The target is a DUF2625 domain-containing protein from Campylobacter.

Target sequence: MKTLNELVNLEEPGWRLVKEWAAEAKNHFEILPRDERLAGEELVALQISTRSPMGAVVYESGGVLFYRGFVRLLGSGCDRMRRGLAGWNAKMMPDLPMQGWPYLIVADDVVGGVFAINDGGLGENAGVIYYLAPDTLEWEDTQLSYSDFVCWLFCGNVAKFYEPYFFEGWQDAVAKLGCDETFSFYPFSWSKEAQDMGVGALSQKAVSADESYRLMIEFVAKLGS

Starting minibinder, the first reference: SELEELQAEFEGLSTIIYDDAEDKNVPGTVESVSLDPDGEFFIVQVTLDEDGSAVDFWLTRDRIQKGPDGKAYLYKDDADRPEAQ

The predicted pose of the binder on its target:
Amino acid sequence: MKTLNELVNLEEPGWRLVKEWAAEAKNHFEILPRDERLAGEELVALQISTRSPMGAVVYESGGVLFYRGFVRLLGSGCDRMRRGLAGWNAKMMPDLPMQGWPYLIVADDVVGGVFAINDGGLGENAGVIYYLAPDTLEWEDTQLSYSDFVCWLFCGNVAKFYEPYFFEGWQDAVAKLGCDETFSFYPFSWSKEAQDMGVGALSQKAVSADESYRLMIEFVAKLGS
Amino acid sequence: SELEELQAEFEGLSTIIYDDAEDKNVPGTVESVSLDPDGEFFIVQVTLDEDGSAVDFWLTRDRIQKGPDGKAYLYKDDADRPEAQ
């Protein structure tokens, strides 16, 4: 088990790549301040080097908000976003040790979607990002590495990906939403009724990200074949 | 220091930024200017006037300019450029 000093790479830090993406960003973003203690604890828990972009995001940030807070990339946690990468995954998969996790959640969005790195549990492509779509309840292979995914969050066409989910007044609604909250829709986004009505006709309310994830996973288990 | 001069000159100034959610330029206010720990970038945080949302800009000094209108101009290579008068 490596120590914090062994995990922190000062010669070729992955944060250099993140800074380049931030300087060239086409999407709105906010990098949340790190808490030094949480950053160290989370990095050691994950056993990842800061030479990688993931280790860098965890060590250098409390998390990163993209597209006015629509997408939340997990860092080490802070007052505004109290979910660190290691701690959140342990909380969401409490019955498994870290080495047994079938995937690693790295981000979520305000409409209930979840981004995770596949470690064998989501499909055939290990090591790439899959997206749990709230309107299908299916894990979709994005074919992106973590690095490509974060680059896409800074510089890609995030608006186009989310175009089907934009409801009337979403900008104001998202501005009021906490970083640990998610919209819950009625009827549920995956239902036939919701798909027939369209997103603009659904009602929504804020729920905790905890409640959102647990409910979605419950529905995936109950409705999947 | 250069950082202290930027803070004194720019914090509180009006600016115009591209709002990707609305696909248009919108008014904002420079909330803070800080310096990346490596000293490579100034970090300019802007709040949108309409809803208080925060947006970060990681900029070299030459990209942070004050116009004759008293507004801040935060230059990137593309859509963040203020409209010409």

Nothing here is measured in a laboratory: structures are computed, and each effect is judged by how a model rates the predicted interface.

Trial 1 changes three binder loop residues, p.Ala21Thr/p.Phe41Leu/p.Lys76Leu. Ala21 rests against target Tyr67 and Trp170, Phe41 against target Ala23, and Lys76 hydrogen-bonds to the backbone of target Ala25. The combination is predicted to destabilize the complex severely and is dropped. The variant cannot be placed reliably on the target, so no single substitution can be blamed.

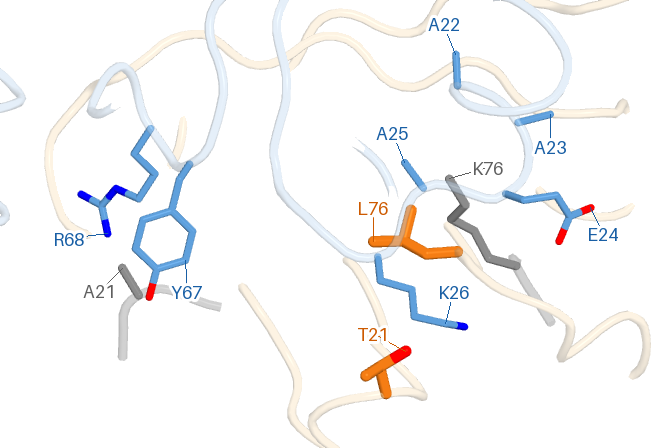
Binder p.Ala21Thr/p.Lys76Leu overlaid on the earlier pose near target Ala25 and Tyr67, with old side chains gray, new ones orange and target residues blue. These views use one predicted model apiece and draw its polar contacts as dashes; a bond that most other predictions lack is treated as absent in the text.

Trial 2 is p.Asp56Gln, in the binder's fourth strand. Asp56 pairs backbone to backbone with target Phe29, lies against that residue and Glu30, and hydrogen-bonds to the backbone of target Ile31. The variant ranks far higher and becomes the reference. Gln56 keeps all these contacts and also packs against target Ile31. Its longer, neutral side chain probably fits this target strand better and avoids placing an acid beside the target's Glu30.

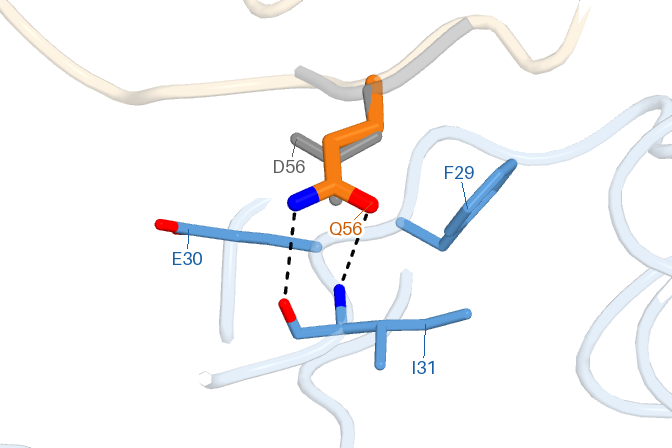
Binder p.Asp56Gln with target Phe29, Glu30 and Ile31.

Trial 3, p.Glu50Asp, shortens a binder loop residue that has no lasting target contact in the reference. The predicted effect is neutral, and Glu50 stays. Asp50 finds no steady partner either, which likely explains the lack of change.

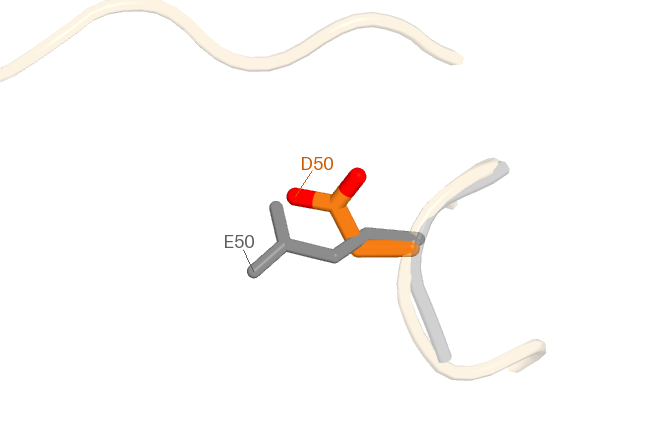
Binder p.Glu50Asp, with no target residue near enough to draw.

Trial 4 makes p.Asp38Trp in a binder loop, where Asp38 forms a salt bridge with target Lys19. This is expected to be a much weaker binder and is discarded. Trp38 lies against target Pro13, Trp15 and Lys19, but the salt bridge is gone, as is a backbone hydrogen bond from binder Ala21 to target Tyr67. Added nonpolar contact apparently cannot replace the charge pairing here.

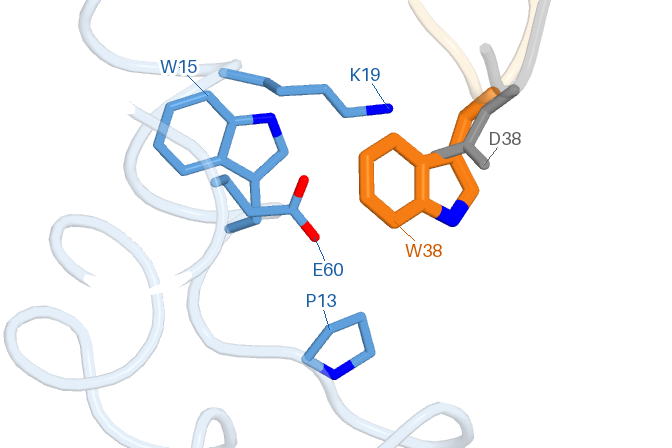
Binder p.Asp38Trp with target Pro13, Trp15, Lys19 and Glu60.

Trial 5 is p.Ile17Tyr, in the binder's first strand, where Ile17 only grazes target His28. The variant ranks about level, so the reference stands. Tyr17 makes fuller contact with the histidine, while a backbone hydrogen bond to it shifts from binder Tyr18 to Ala54. Other nearby contacts also come and go, and the gains may simply offset the losses.

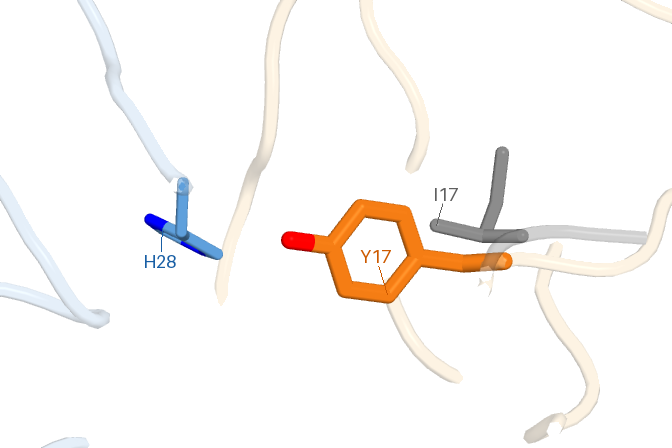
Binder p.Ile17Tyr beside target His28.

Trial 6 combines p.Ile17Val/p.Asp20Pro/p.Leu48Phe. Binder Ile17 brushes target His28, loop residue Asp20 lightly touches target Tyr67 and Ala159, and third-strand Leu48 leans on target Arg68. The set is predicted to strengthen binding and is adopted as the reference. Val17 remains marginal, but Pro20 sits against target His28 and Tyr67, and Phe48 spans target His28 and Arg68. Binder Asp19 also reaches the histidine, and binder Ala21 trades its hydrogen bond to target Tyr67 for contact with Phe166. Closer packing around the histidine is a plausible cause, though this trial isolates no substitution.

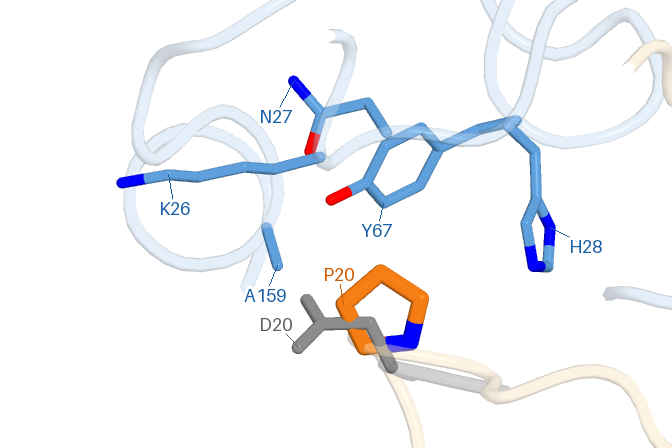
Binder p.Asp20Pro near target His28, Tyr67 and Ala159.

Trial 7 applies p.Tyr18Phe/p.Phe41Tyr/p.Phe48Arg. Binder Tyr18, in the first strand, hydrogen-bonds through its backbone to target His28; Phe41 touches target Ala23, and Phe48 covers target His28 and Arg68. Predicted binding is essentially unchanged, and none is kept. Phe18 retains the backbone bond, which needs no hydroxyl, and Tyr41 adds contact with target Lys19. Arg48 leaves the histidine but still lies against target Arg68 despite their like charges. A new salt bridge from binder Glu22 to that target arginine may compensate.

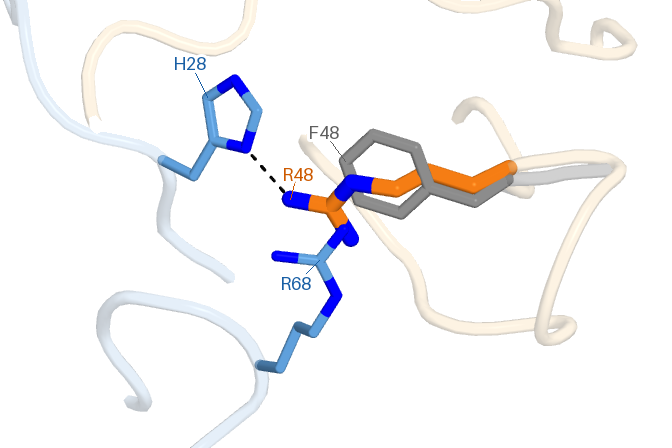
Binder p.Phe48Arg with target His28 and Arg68.

Trial 8 is p.Trp58Leu, in the binder's fourth strand. Trp58 bridges the target's helix, at Lys19 and Ala22, and its strand, at Phe29 and Ile31. The substitution is predicted to weaken binding, so Trp58 stays. Leu58 picks up target Ala23 but loses Ile31, and binder Glu40 loses its salt bridge to target Lys19. Leucine seems too small to cover the surface that the indole ring spans.

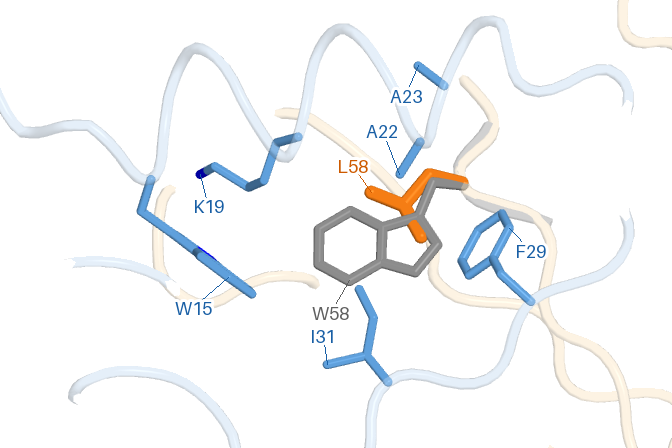
Binder p.Trp58Leu among target Lys19, Ala22, Ala23, Phe29 and Ile31.

Trial 9, p.Asp36Glu, lengthens a binder loop acid that pairs with target Lys19. It ranks alongside the reference and is not carried forward. Glu36 forms the same salt bridge, suggesting that the flexible lysine accommodates either length.

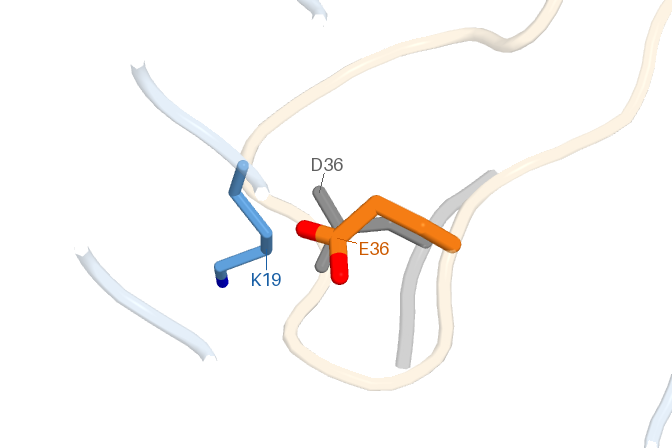
Binder p.Asp36Glu beside target Lys19.

Trial 10 makes p.Phe48Gln, replacing the binder ring that lies against target His28 and Arg68. The predicted effect is negative, and Phe48 is retained. Gln48 only skims both partners. Nearby, binder Ala21 and Glu22 give up target Phe166 and Gln171 in favor of Arg68. This position probably needs enough bulk to pack on the target arginine, which phenylalanine, leucine and arginine all do.

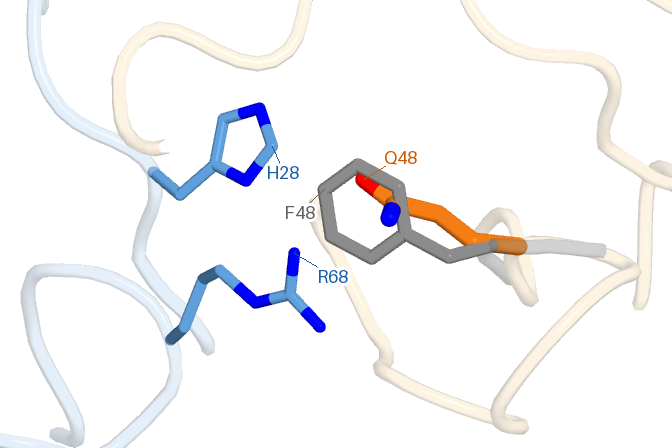
Binder p.Phe48Gln with target His28 and Arg68.

Trial 11 is p.Gln56Asn, at the binder residue that runs along target Phe29, Glu30 and Ile31. It is predicted to destabilize the complex greatly and is rejected. Asn56 keeps both hydrogen bonds but, like the original aspartate, does not pack against target Ile31. Since asparagine is also neutral, glutamine's advantage appears to depend on reach, beyond any removal of charge.

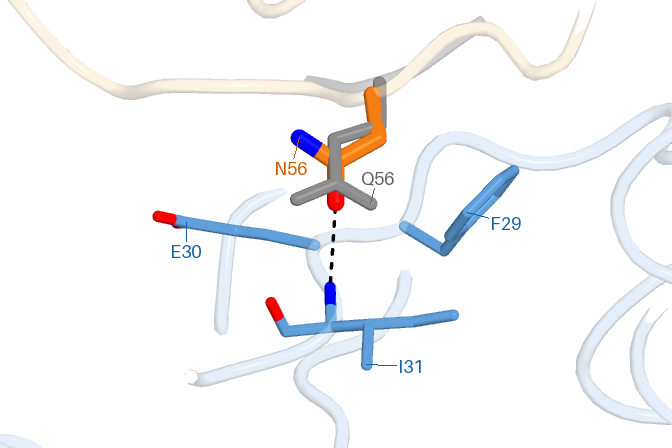
Binder p.Gln56Asn with target Phe29, Glu30 and Ile31.

Trial 12, p.Pro20Asp, restores the starting residue in the binder loop where Pro20 contacts target His28 and Tyr67. The ranking hardly moves, and Pro20 remains. Asp20 touches only the tyrosine, while binder Glu40 gains a salt bridge to target Arg16, among other rearrangements. Proline therefore seems dispensable to the gain in trial 6.

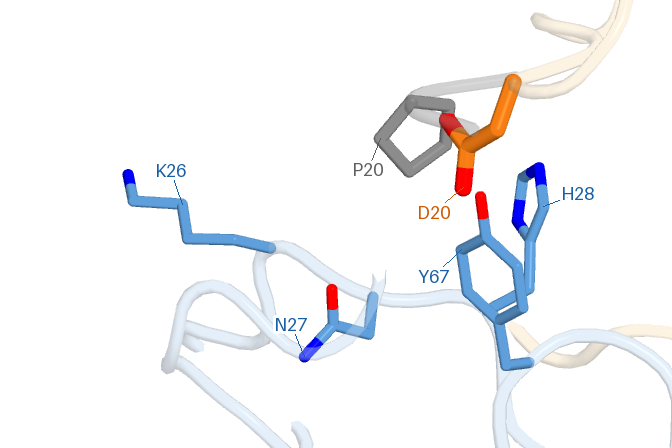
Binder p.Pro20Asp near target Lys26, Asn27, His28 and Tyr67.

Trial 13 combines p.Ala54Tyr/p.Gln56Glu/p.Lys76Val. In the binder's fourth strand, Ala54 just reaches target Phe29 and Glu30, and Gln56 lies along target Phe29 to Ile31; binder Lys76 bonds to the backbone of target Ala25. The variant ranks far lower and is dropped. No dependable bound arrangement emerges. Glu56 has glutamine's length but might be repelled by target Glu30, although either other substitution could equally be responsible.

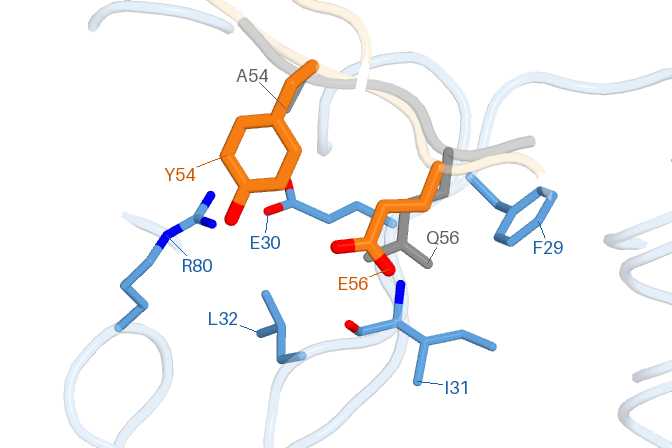
Binder p.Ala54Tyr/p.Gln56Glu overlaid on the earlier pose near target Phe29, Glu30, Ile31, Leu32 and Arg80.

Trial 14 is the reversion p.Val17Ile, where binder Val17 has only a glancing contact with target His28. No appreciable change in binding is predicted, so Val17 stays. Ile17 sits more fully on the histidine, while binder Ala21 swaps target Phe166 for its earlier bond to Tyr67. Together with trial 12, this points to Phe48 as the likeliest source of the gain in trial 6.

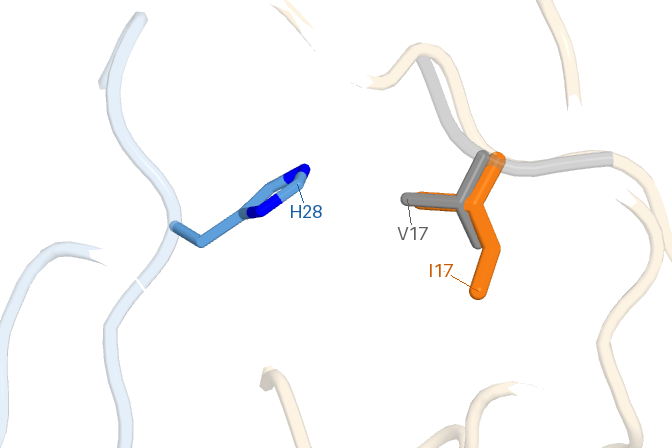
Binder p.Val17Ile beside target His28.

Trial 15 repeats p.Glu50Asp on the current reference, in which binder Glu50 still lacks a steady target partner. The substitution is predicted to stabilize the complex, and the variant becomes the reference. Asp50 forms a salt bridge with target Arg68, while binder Asp19 loses its own. The same change was neutral in trial 3, so the intervening substitutions, perhaps nearby Phe48, may position the loop and the arginine for pairing.

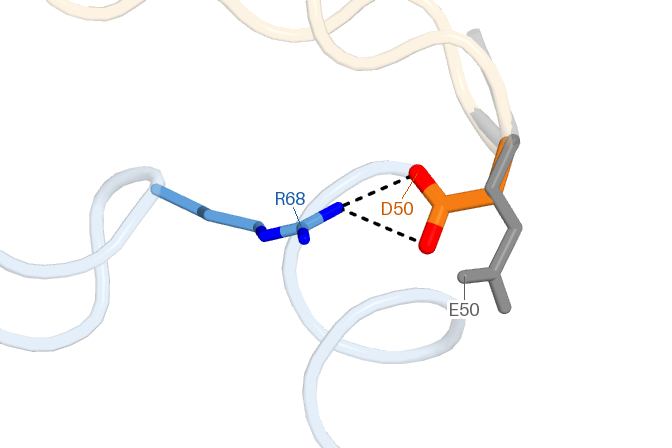
Binder p.Glu50Asp beside target Arg68.

Trial 16 makes p.Val55Tyr in the binder's fourth strand, where Val55 rests on target His28. A much weaker binder is expected, and Val55 is kept. Tyr55 touches target Asn27, His28 and Phe29, while binder Val17 loses the histidine. The broader contact does not readily explain so large a drop; the ring may crowd the neighboring strand pairing.

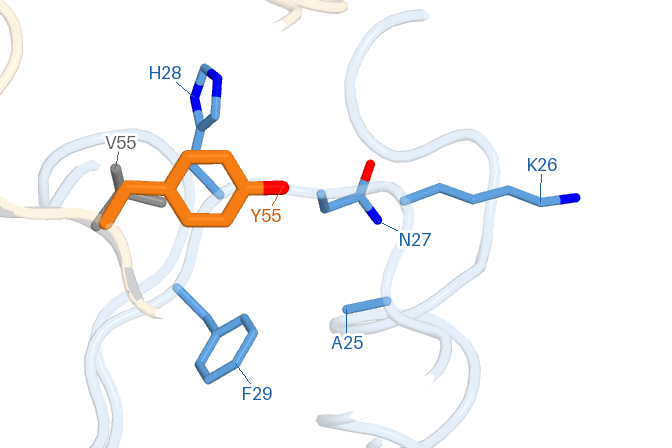
Binder p.Val55Tyr along target Ala25 to Phe29.

Trial 17 is p.Asp51Ser. This binder loop aspartate forms a salt bridge with target Arg68 and touches Ala175, but also sits near the target's like-charged Asp172. The predicted effect is negligible, and the reference is unchanged. Ser51 keeps only a hydrogen bond to the arginine, so lost attraction and relieved repulsion plausibly cancel.

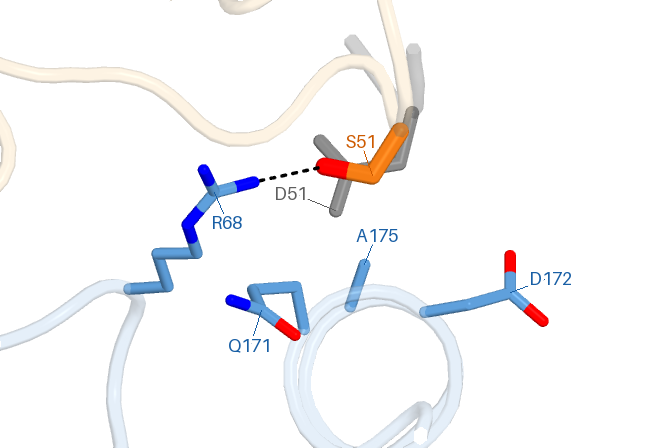
Binder p.Asp51Ser with target Arg68, Gln171, Asp172 and Ala175.

Trial 18 applies p.Pro20Asp/p.Gln56Asp/p.Tyr73Asn. Binder Pro20 contacts target His28 and Tyr67, Gln56 follows target Phe29 to Ile31, and Tyr73, in the binder's sixth strand, has no persistent target contact. The set is predicted to weaken binding sharply and is discarded. Asp20 loses the histidine, Asp56 no longer packs against the isoleucine, and Asn73 remains unengaged. Trials 2, 11 and 12 make position 56 the main suspect, though an effect of Asn73 on the binder's fold cannot be excluded.

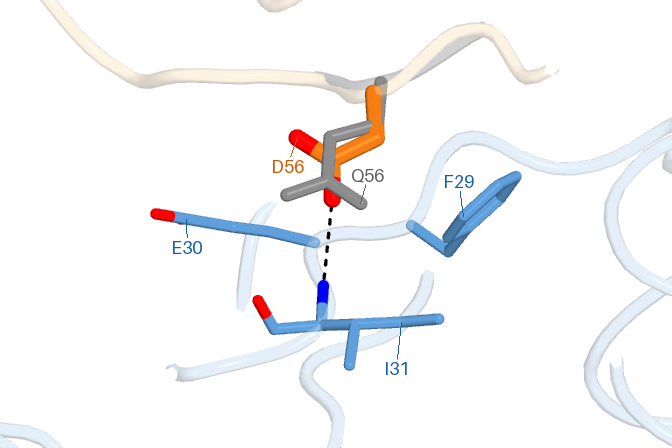
Binder p.Gln56Asp with target Phe29, Glu30 and Ile31.

The best design overall is the reference from trial 15, carrying p.Ile17Val/p.Asp20Pro/p.Leu48Phe/p.Glu50Asp/p.Asp56Gln. It ranks far higher than the start, and its interface is predicted with confidence.

Final sequence: SELEELQAEFEGLSTIVYDPAEDKNVPGTVESVSLDPDGEFFIVQVTFDDDGSAVQFWLTRDRIQKGPDGKAYLYKDDADRPEAQ

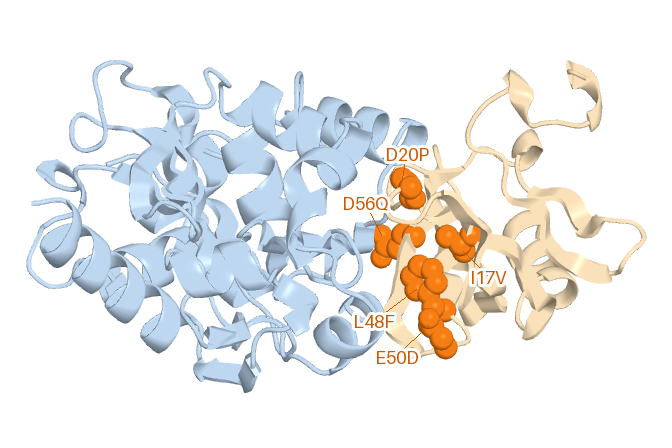
The whole final complex, with the target pale blue, the binder pale orange and side chains that differ from the start as orange spheres.

The predictions favor a binder whose fourth strand pairs with the target strand from Phe29 to Ile31. Binder position 56 does best with glutamine, a neutral side chain long enough to pack against target Ile31. It is flanked by a compact valine at 55 and a broad tryptophan at 58 that spans the target's helix and strand. Around target His28 and Arg68, the preferred binder residues are phenylalanine at 48 and, in that setting, aspartate at 50. Target Lys19 is met by binder acids at 36, 38 and 40, with either length accepted at 36. Binder positions 17, 20 and 51 tolerate the alternatives tried singly.

The predictions disfavor shortening binder residue 56, shrinking 58, or placing tyrosine at 55, tryptophan at 38 or glutamine at 48. Both combinations that replace binder Lys76 rank far lower, so its hydrogen bond to target Ala25 is prudent to keep, although its own contribution is never isolated.